Replacing side chains in a nanobody against a DUF433 protein

The target is a DUF433 domain-containing protein from Solibacteraceae: MSAEKRARLNEIVSADPQLMHGTPCFRGTRVPVHLLLDDLKSGATINEFLAGCPSVPRSFVEAYLELAQDLVAECVVS

The starting binder is a nanobody, numbered sequentially along its chain: QVKLEESGGGLVQAGGSLRLSCAASGSTSHLYNMGWFRQAPGKEREFVADIVLRDGITYYADSVKGRFTIYRDNYKNTVYLQMNSLKPEDTAVYYCNAWDYYDDRDYWGQGTQVTVSS

Structure prediction before any mutation:
Amino acid sequence: MSAEKRARLNEIVSADPQLMHGTPCFRGTRVPVHLLLDDLKSGATINEFLAGCPSVPRSFVEAYLELAQDLVAECVVS
Amino acid sequence: QVKLEESGGGLVQAGGSLRLSCAASGSTSHLYNMGWFRQAPGKEREFVADIVLRDGITYYADSVKGRFTIYRDNYKNTVYLQMNSLKPEDTAVYYCNAWDYYDDRDYWGQGTQVTVSS
Repeated sequence: MSAEKRARLNEIVSADPQLMHGTPCFRGTRVPVHLLLDDLKSGATINEFLAGCPSVPRSFVEAYLELAQDLVAECVVS
Repeated sequence: QVKLEESGGGLVQAGGSLRLSCAASGSTSHLYNMGWFRQAPGKEREFVADIVLRDGITYYADSVKGRFTIYRDNYKNTVYLQMNSLKPEDTAVYYCNAWDYYDDRDYWGQGTQVTVSS
């Protein structure tokens, strides 16, 4: 993973051992990032997730999804 | 709103066992985890164990690892804490906790007393 992508990820996700047992959360919140994907898999929209988790900025959700797509593409291509 | 109802506390001799139960009712579809905290007189409430409801991952405080087991009911949002090899230092009021990730809301039960005599 490039240093640029790592820096972008660190701006939107944190893992603090004293918060949700170190589960990666959207930075500044205690909302685990995998809950976004769990909601989407269950048929919720991004708008519904954001309404339920108002502490999470929309920009963080969008950046997280873009980075996830980019990282998957890097693994397949390389 | 979520209501948590604990049961199973009581008096037991050191080395004995108890099983605590916590049933969640109400608007439970966005509960992330359920678990247990405890508070002895004059002390801060401390974490004991929890379980992530969707995938069953469990976490334990170091002081209870190997002695306590948290698990869930397959049918409902009910969790159990099996407490084995109890020690007098386990004496406390045990509180069930659940976190609803929609609106970042913690719910607490009323507490159940566990007393371990030496």

All structures and binding outcomes here come from prediction, not from measurement.

1. Q: Is the binder's N33S variant predicted to lose affinity relative to the parent, meaning the best design so far? A: Yes, affinity is lost. N33, in CDR1, only grazes target M20, and serine makes no lasting contact. Binder Y101 and Y102 also lose contacts with target D39, E48 and C53, so the asparagine may help position CDR3.

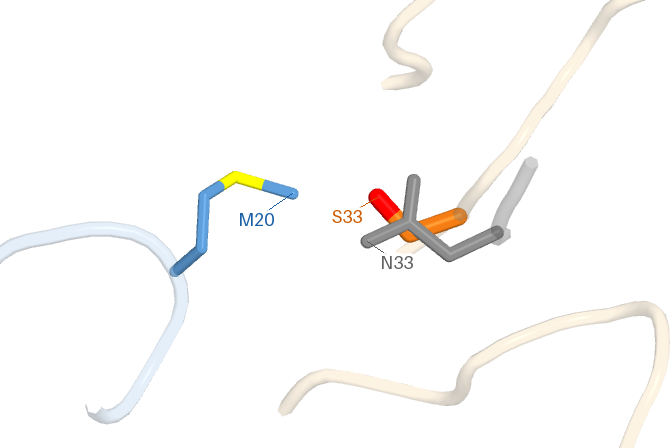
N33S near target M20, with the old side chain in gray, the new one in orange and target residues in blue. Throughout, dashed lines are the polar contacts of just the one model drawn; some don't hold up in repeat predictions, and the text doesn't count them.

2. Q: Do R54Q, Y102R and D106E together help or hurt predicted binding? A: They hurt badly. In the parent, binder R54 (CDR2) and D106 (CDR3) form salt bridges with target D38 and R30, while Y102 (CDR3) hydrogen-bonds to target D39 and the E48 backbone. The variant cannot be placed reliably on the target, and no single replacement can be blamed.

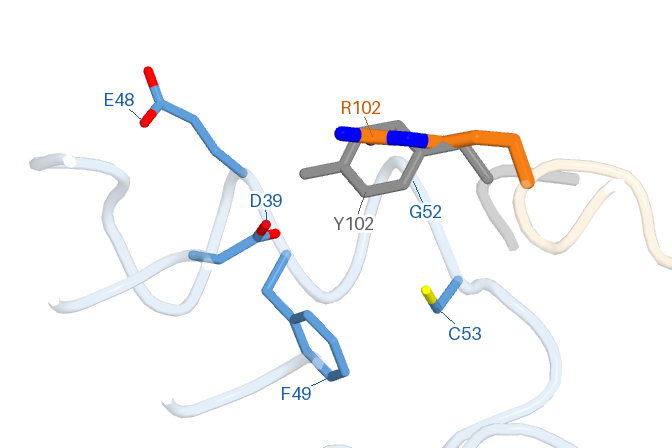
Y102R with target D39, E48, G52 and C53.

3. Q: Is the Y32S, Y101W, Y102A variant predicted to bind more tightly than the parent? A: No; binding is much weaker. Binder Y32, in CDR1, covers target M20, P32, H34 and L35, a largely nonpolar patch that serine is probably too small to fill. Two CDR3 tyrosines change as well, and no dependable complex emerges to separate the effects.

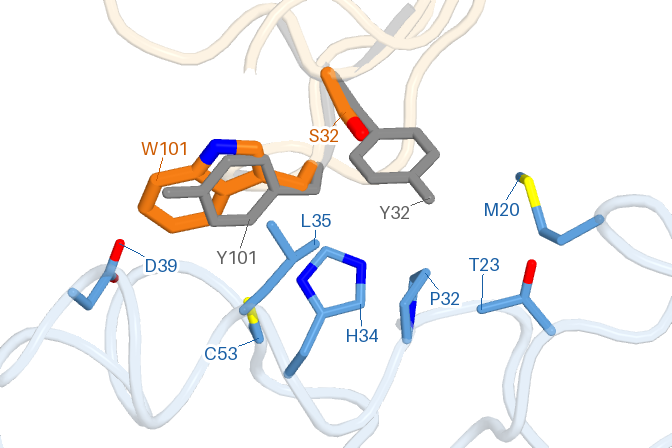
Y101W and Y32S, laid onto the parent's pose, with target M20, P32, H34, L35 and C53.

4. Q: Does the D50E, Y59W, Y102S variant lose modelled affinity? A: No, affinity is about preserved. In CDR2, E50 keeps the hydrogen bond to target H21, and W59 lies against that histidine as tyrosine did. Binder S102 only brushes target G52 and P54, and CDR3 loses hydrogen bonds to target D39, E48 and G52. These bonds seem dispensable, unless the CDR2 replacements compensate. The parent stays.

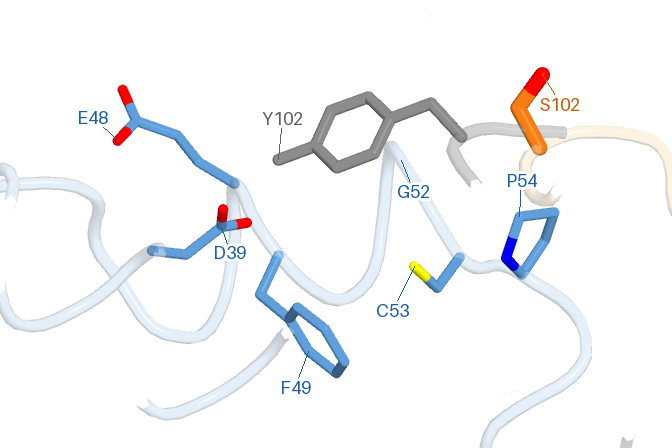
Y102S with target D39, E48, G52, C53 and P54.

5. Q: Are D55S, W99V and Y102R expected to help or hurt? A: They hurt, and the binding geometry becomes uncertain. Binder D55, in CDR2, has no stable partner, but W99, in CDR3, spans target loop residues M20, R30, V31 and P32. Valine offers much less surface, a plausible cause, though the arginine at binder position 102 may contribute.

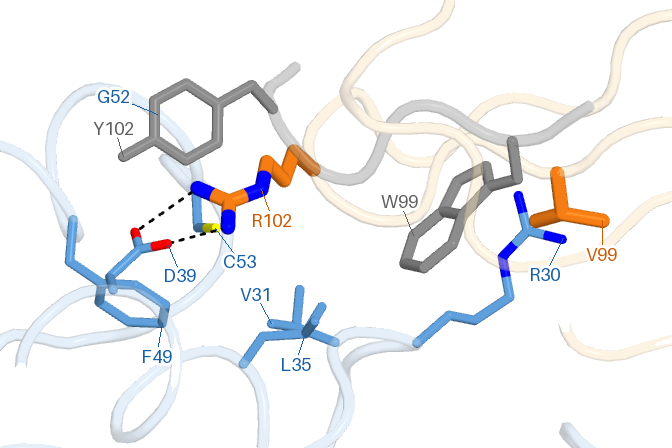
Y102R and W99V with target R30, V31, D39 and C53.

6. Q: Does the N33H, W99R, Y101R variant bind more tightly in the prediction? A: No; it is far weaker, with no trustworthy placement. Besides the CDR1 change, two CDR3 rings give way to positive charges. Binder W99 lies against target R30, which could repel arginine, and Y101 rests against target L35 and C53, which offer a charge little.

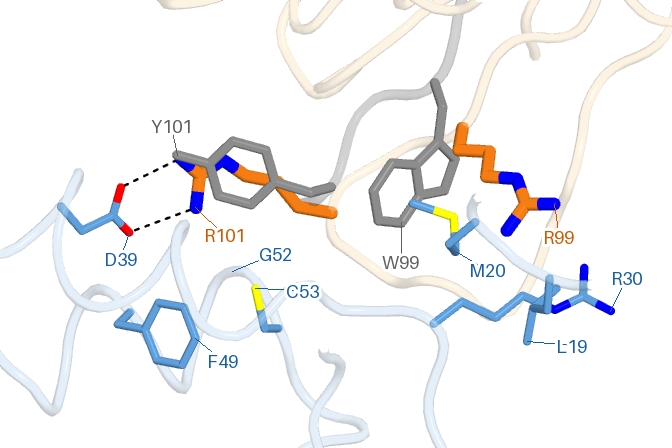
Y101R and W99R with target M20, R30, D39 and C53.

7. Q: Is the R54K, W99E, Y101I variant expected to lose affinity? A: Yes, a great deal. Lysine keeps the CDR2 charge, and glutamate could in principle pair with target R30, yet no convincing complex forms. Losing the broad rings of binder W99 and Y101 may outweigh any such pairing.

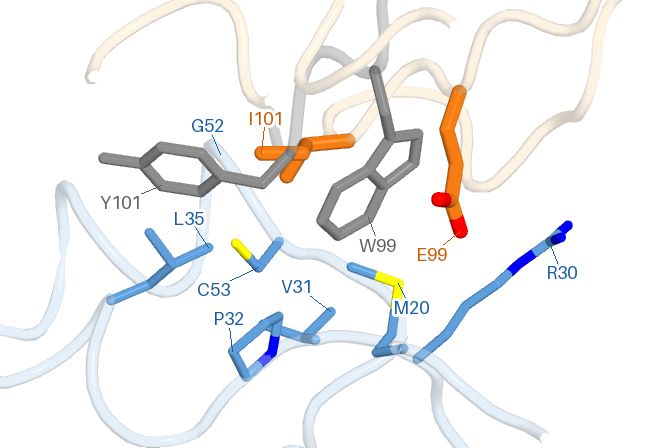
Y101I and W99E with target M20, R30, P32, L35 and C53.

8. Q: Do Y59I, Y101G and D104P help or hurt computed binding? A: They hurt severely. The binder gives up a ring beside target H21, another beside target L35 and C53, and a salt bridge to target R30. Glycine and proline could also reshape CDR3. With the variant's position unresolved, these causes cannot be told apart.

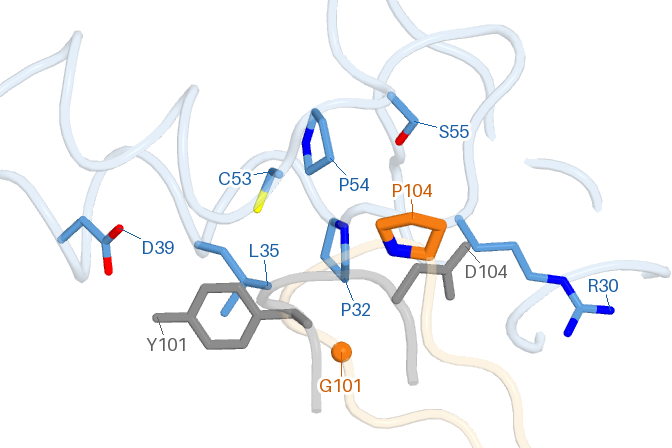
Y101G and D104P with target R30, L35, D39 and C53.

9. Q: Is the R54Y variant modelled to bind more tightly than the parent? A: No; binding is weaker. Binder R54 forms a salt bridge with D38 on a target helix, whereas neutral tyrosine hardly reaches that residue. CDR3 also loses hydrogen bonds to target D39 and E48. In this pose, the ring apparently finds nothing to make up for the charge pair.

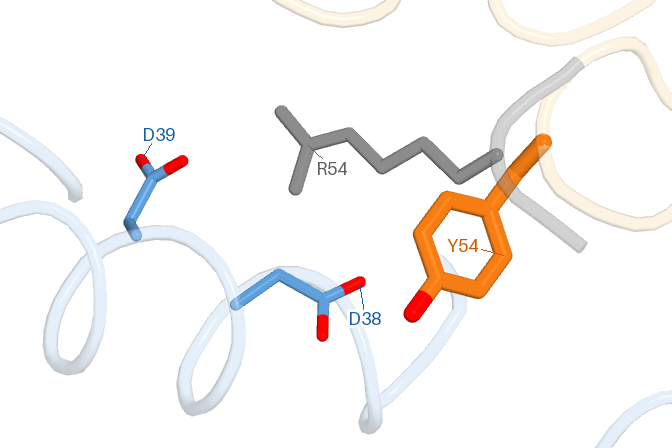
R54Y with target D38 and D39.

10. Q: Does the V52D, W99F, D104Q variant lose predicted affinity? A: No, it gains affinity and becomes the parent. In CDR3, F99 keeps target M20 and R30 but releases V31 and P32. Binder Q104 trades the salt bridge with target R30 for a hydrogen bond to its backbone, and touches target S55. Binder D52, in CDR2, skims target H34. The pose shifts, bringing binder R54 to target L35 and D39, while Y101 leaves D39. The credit belongs to the set.

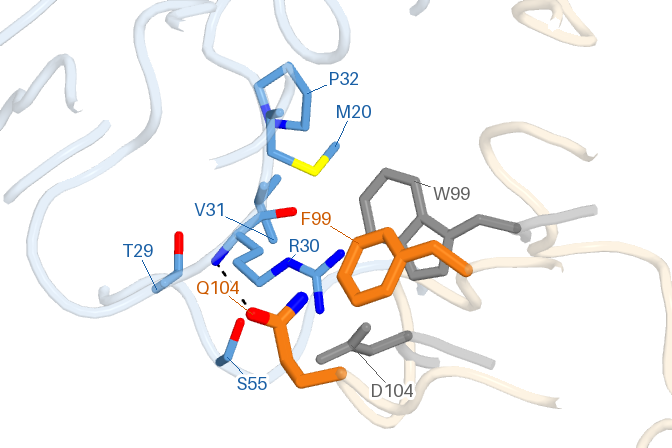
W99F and D104Q with target M20, R30, V31, P32 and S55.

11. Q: Are Y32W, D52E and Y101F predicted to help or hurt? A: They hurt greatly. Binder W32 keeps target M20, P32 and L35 but loses the packing and hydrogen bond that Y32 now makes with target H34. Binder E52 drifts toward target T23, and R54 loses its salt bridge to target D39. Binder F101 retains target L35 and C53. Lost contact with H34 is a possible explanation.

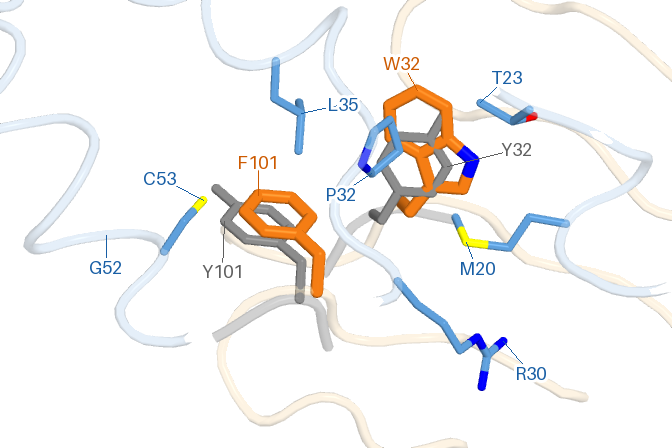
Y32W and Y101F with target M20, P32, L35 and C53.

12. Q: Is the Y101F, Y102I, D106Y variant expected to bind more tightly? A: No; it is much weaker and has no reliable pose. These CDR3 replacements remove a hydroxyl at 101, a ring facing target G52 and P54, and the remaining salt bridge to target R30. That bridge may matter more now that binder position 104 is neutral.

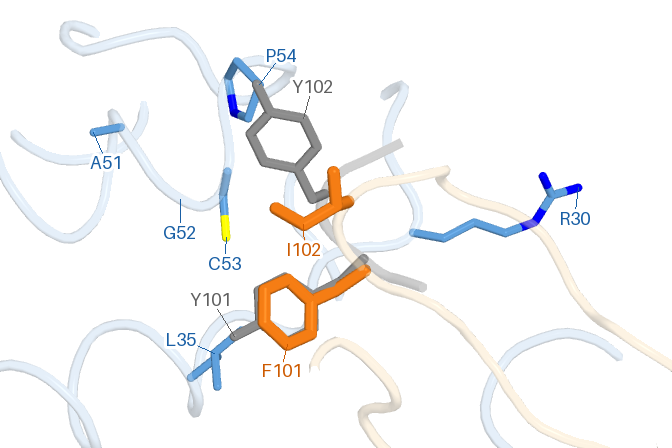
Y101F and Y102I with target L35, G52, C53 and P54.

13. Q: Does the D50S, D55G, Y59A variant lose computed affinity? A: Yes, heavily, and its placement is uncertain. Binder D50 and Y59 both contact H21 in a target loop, and shrinking them together probably leaves that histidine poorly enclosed. Binder position 55 has no partner to lose, though glycine could loosen CDR2.

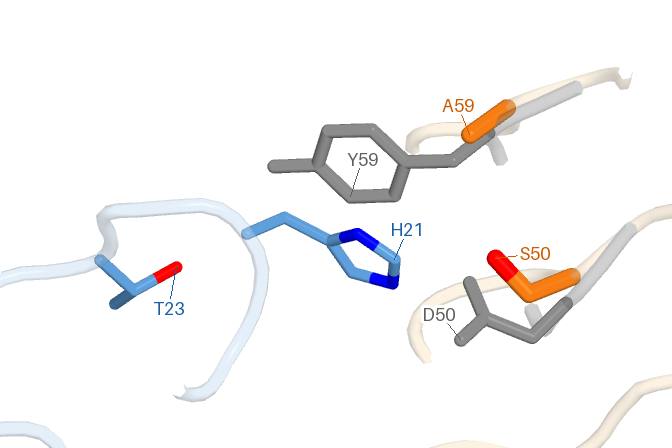
D50S and Y59A with target H21 and T23.

14. Q: In the model, do D50L, Y59E and Y101F help or hurt? A: They hurt sharply, leaving no credible complex. Leucine cannot hydrogen-bond to target H21, and glutamate removes the ring beside it. Y101F again accompanies a large loss, but never appears alone, so the value of that hydroxyl remains open.

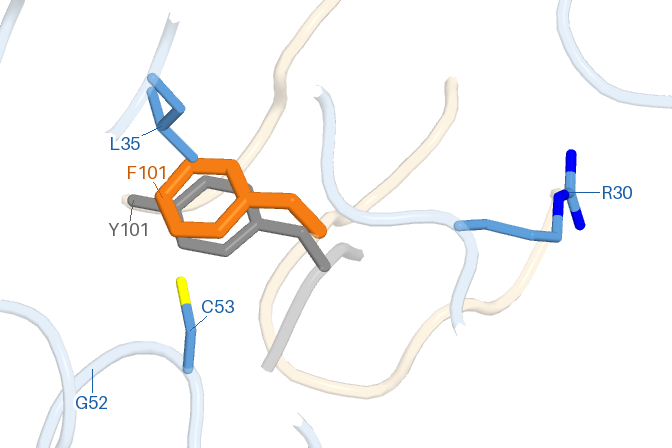
Y101F with target R30, L35, G52 and C53.

15. Q: Is the R54F, Y59L, Y102N variant predicted to bind more tightly? A: No; binding is far weaker, without a settled pose. The binder loses its salt bridge to target D39 and its rings beside target H21 and P54. Since tryptophan is tolerated at binder position 59 in variant 4, losing an aromatic there is one suspect.

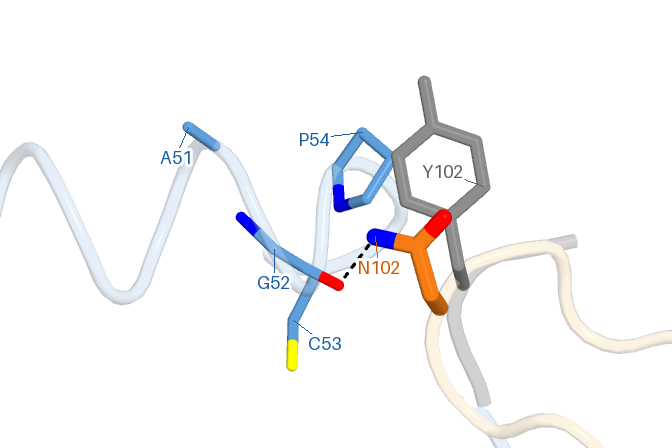
Y102N with target G52, C53 and P54.

16. Q: Is the H30Y, D52V, Q104D variant modelled to lose affinity? A: Yes, affinity is lost. Binder Y30, in CDR1, sits more firmly against target G52 than histidine does, while the other replacements restore starting residues. Binder V52 has no steady partner, and D104 regains the salt bridge to target R30 at the expense of the backbone hydrogen bond. This suggests that binder D52, Q104 or both contribute to the earlier gain, though H30Y clouds the comparison.

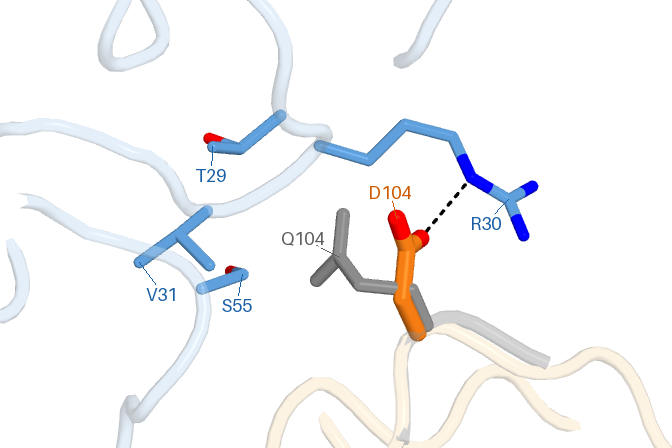
Q104D with target T29, R30, V31 and S55.

17. Q: On the current parent, does R54Y help or hurt predicted binding? A: It helps, and is carried forward. The binder's salt bridge to target D39 goes, and the tyrosine rests against target L35. The same replacement hurts in variant 9, but the pose has since shifted. Binder position 54 now meets a nonpolar side chain, which probably suits a ring.

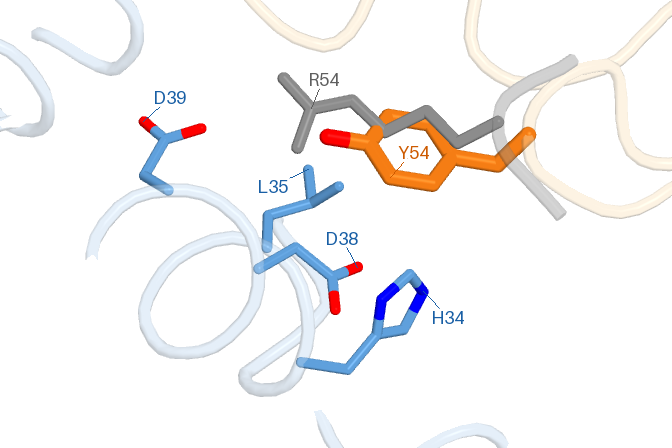
R54Y with target H34, L35, D38 and D39.

18. Q: Is the D50N, D55S, Y102A variant computed to bind more tightly? A: Yes, it binds more tightly and becomes the parent. Binder N50 stays against target H21 without the hydrogen bond, and S55 has no regular partner. Binder A102 makes only slight contact with target G52 and P54, and Q104 leaves target S55. The contacts do not explain the gain, though removing two negative charges from CDR2 might ease binding to a somewhat acidic target.

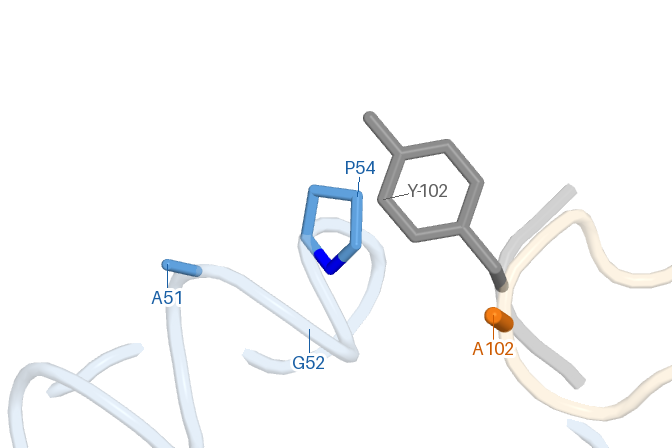
Y102A with target A51, G52 and P54.

19. Q: Is the Y54H variant predicted to lose affinity? A: Yes, affinity is lost, so the parent stays. Binder Y54 now lies against target H34 and L35, whereas histidine keeps only L35. Binder N50 gains a hydrogen bond to target H21, but the smaller, more polar ring apparently costs more than that bond returns.

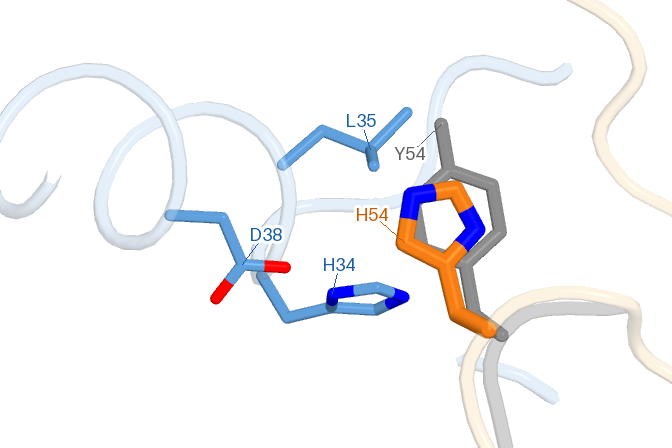
Y54H with target H34, L35 and D38.

The best design is variant 18, which carries D50N, V52D, R54Y, D55S, W99F, Y102A and D104Q. It is predicted to bind far better than the start, with a confidently modelled interface.

Its sequence is: QVKLEESGGGLVQAGGSLRLSCAASGSTSHLYNMGWFRQAPGKEREFVANIDLYSGITYYADSVKGRFTIYRDNYKNTVYLQMNSLKPEDTAVYYCNAFDYADQRDYWGQGTQVTVSS

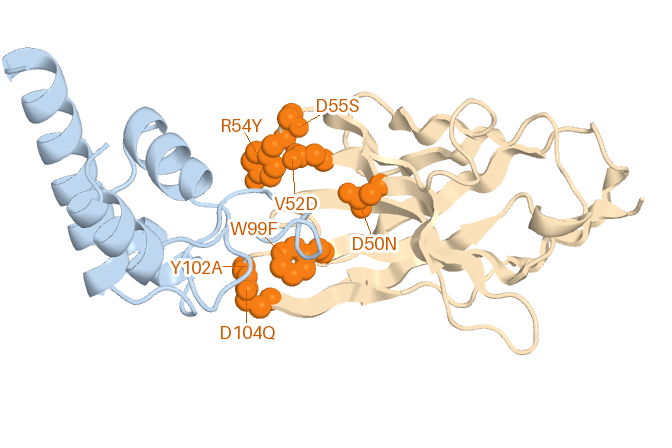
The final complex, with the target in pale blue, the binder in pale orange and side chains that differ from the start as orange spheres.

Against this target, the predictions favor aromatic side chains over the patch formed by target M20, P32, H34 and L35. Binder Y32 spans it and hydrogen-bonds to H34, F99 meets target M20 and R30, and Y101 meets target L35 and C53. Binder position 54 favors tyrosine over arginine or histidine, but only in the shifted pose.

Target H21 is best served by the binder's framework F47, an aromatic at 59 and a polar residue such as asparagine at 50. At target R30, the favored arrangement is a backbone hydrogen bond from binder Q104 and a salt bridge from D106. Binder position 102 can be small, and salt bridges to target D38 or D39 are not required.

The predictions argue against serine at binder position 33, non-aromatic residues at 59 or 99, and replacing Y32 or Y101. Apart from N33S, these warnings rest on combined replacements, so each is tentative.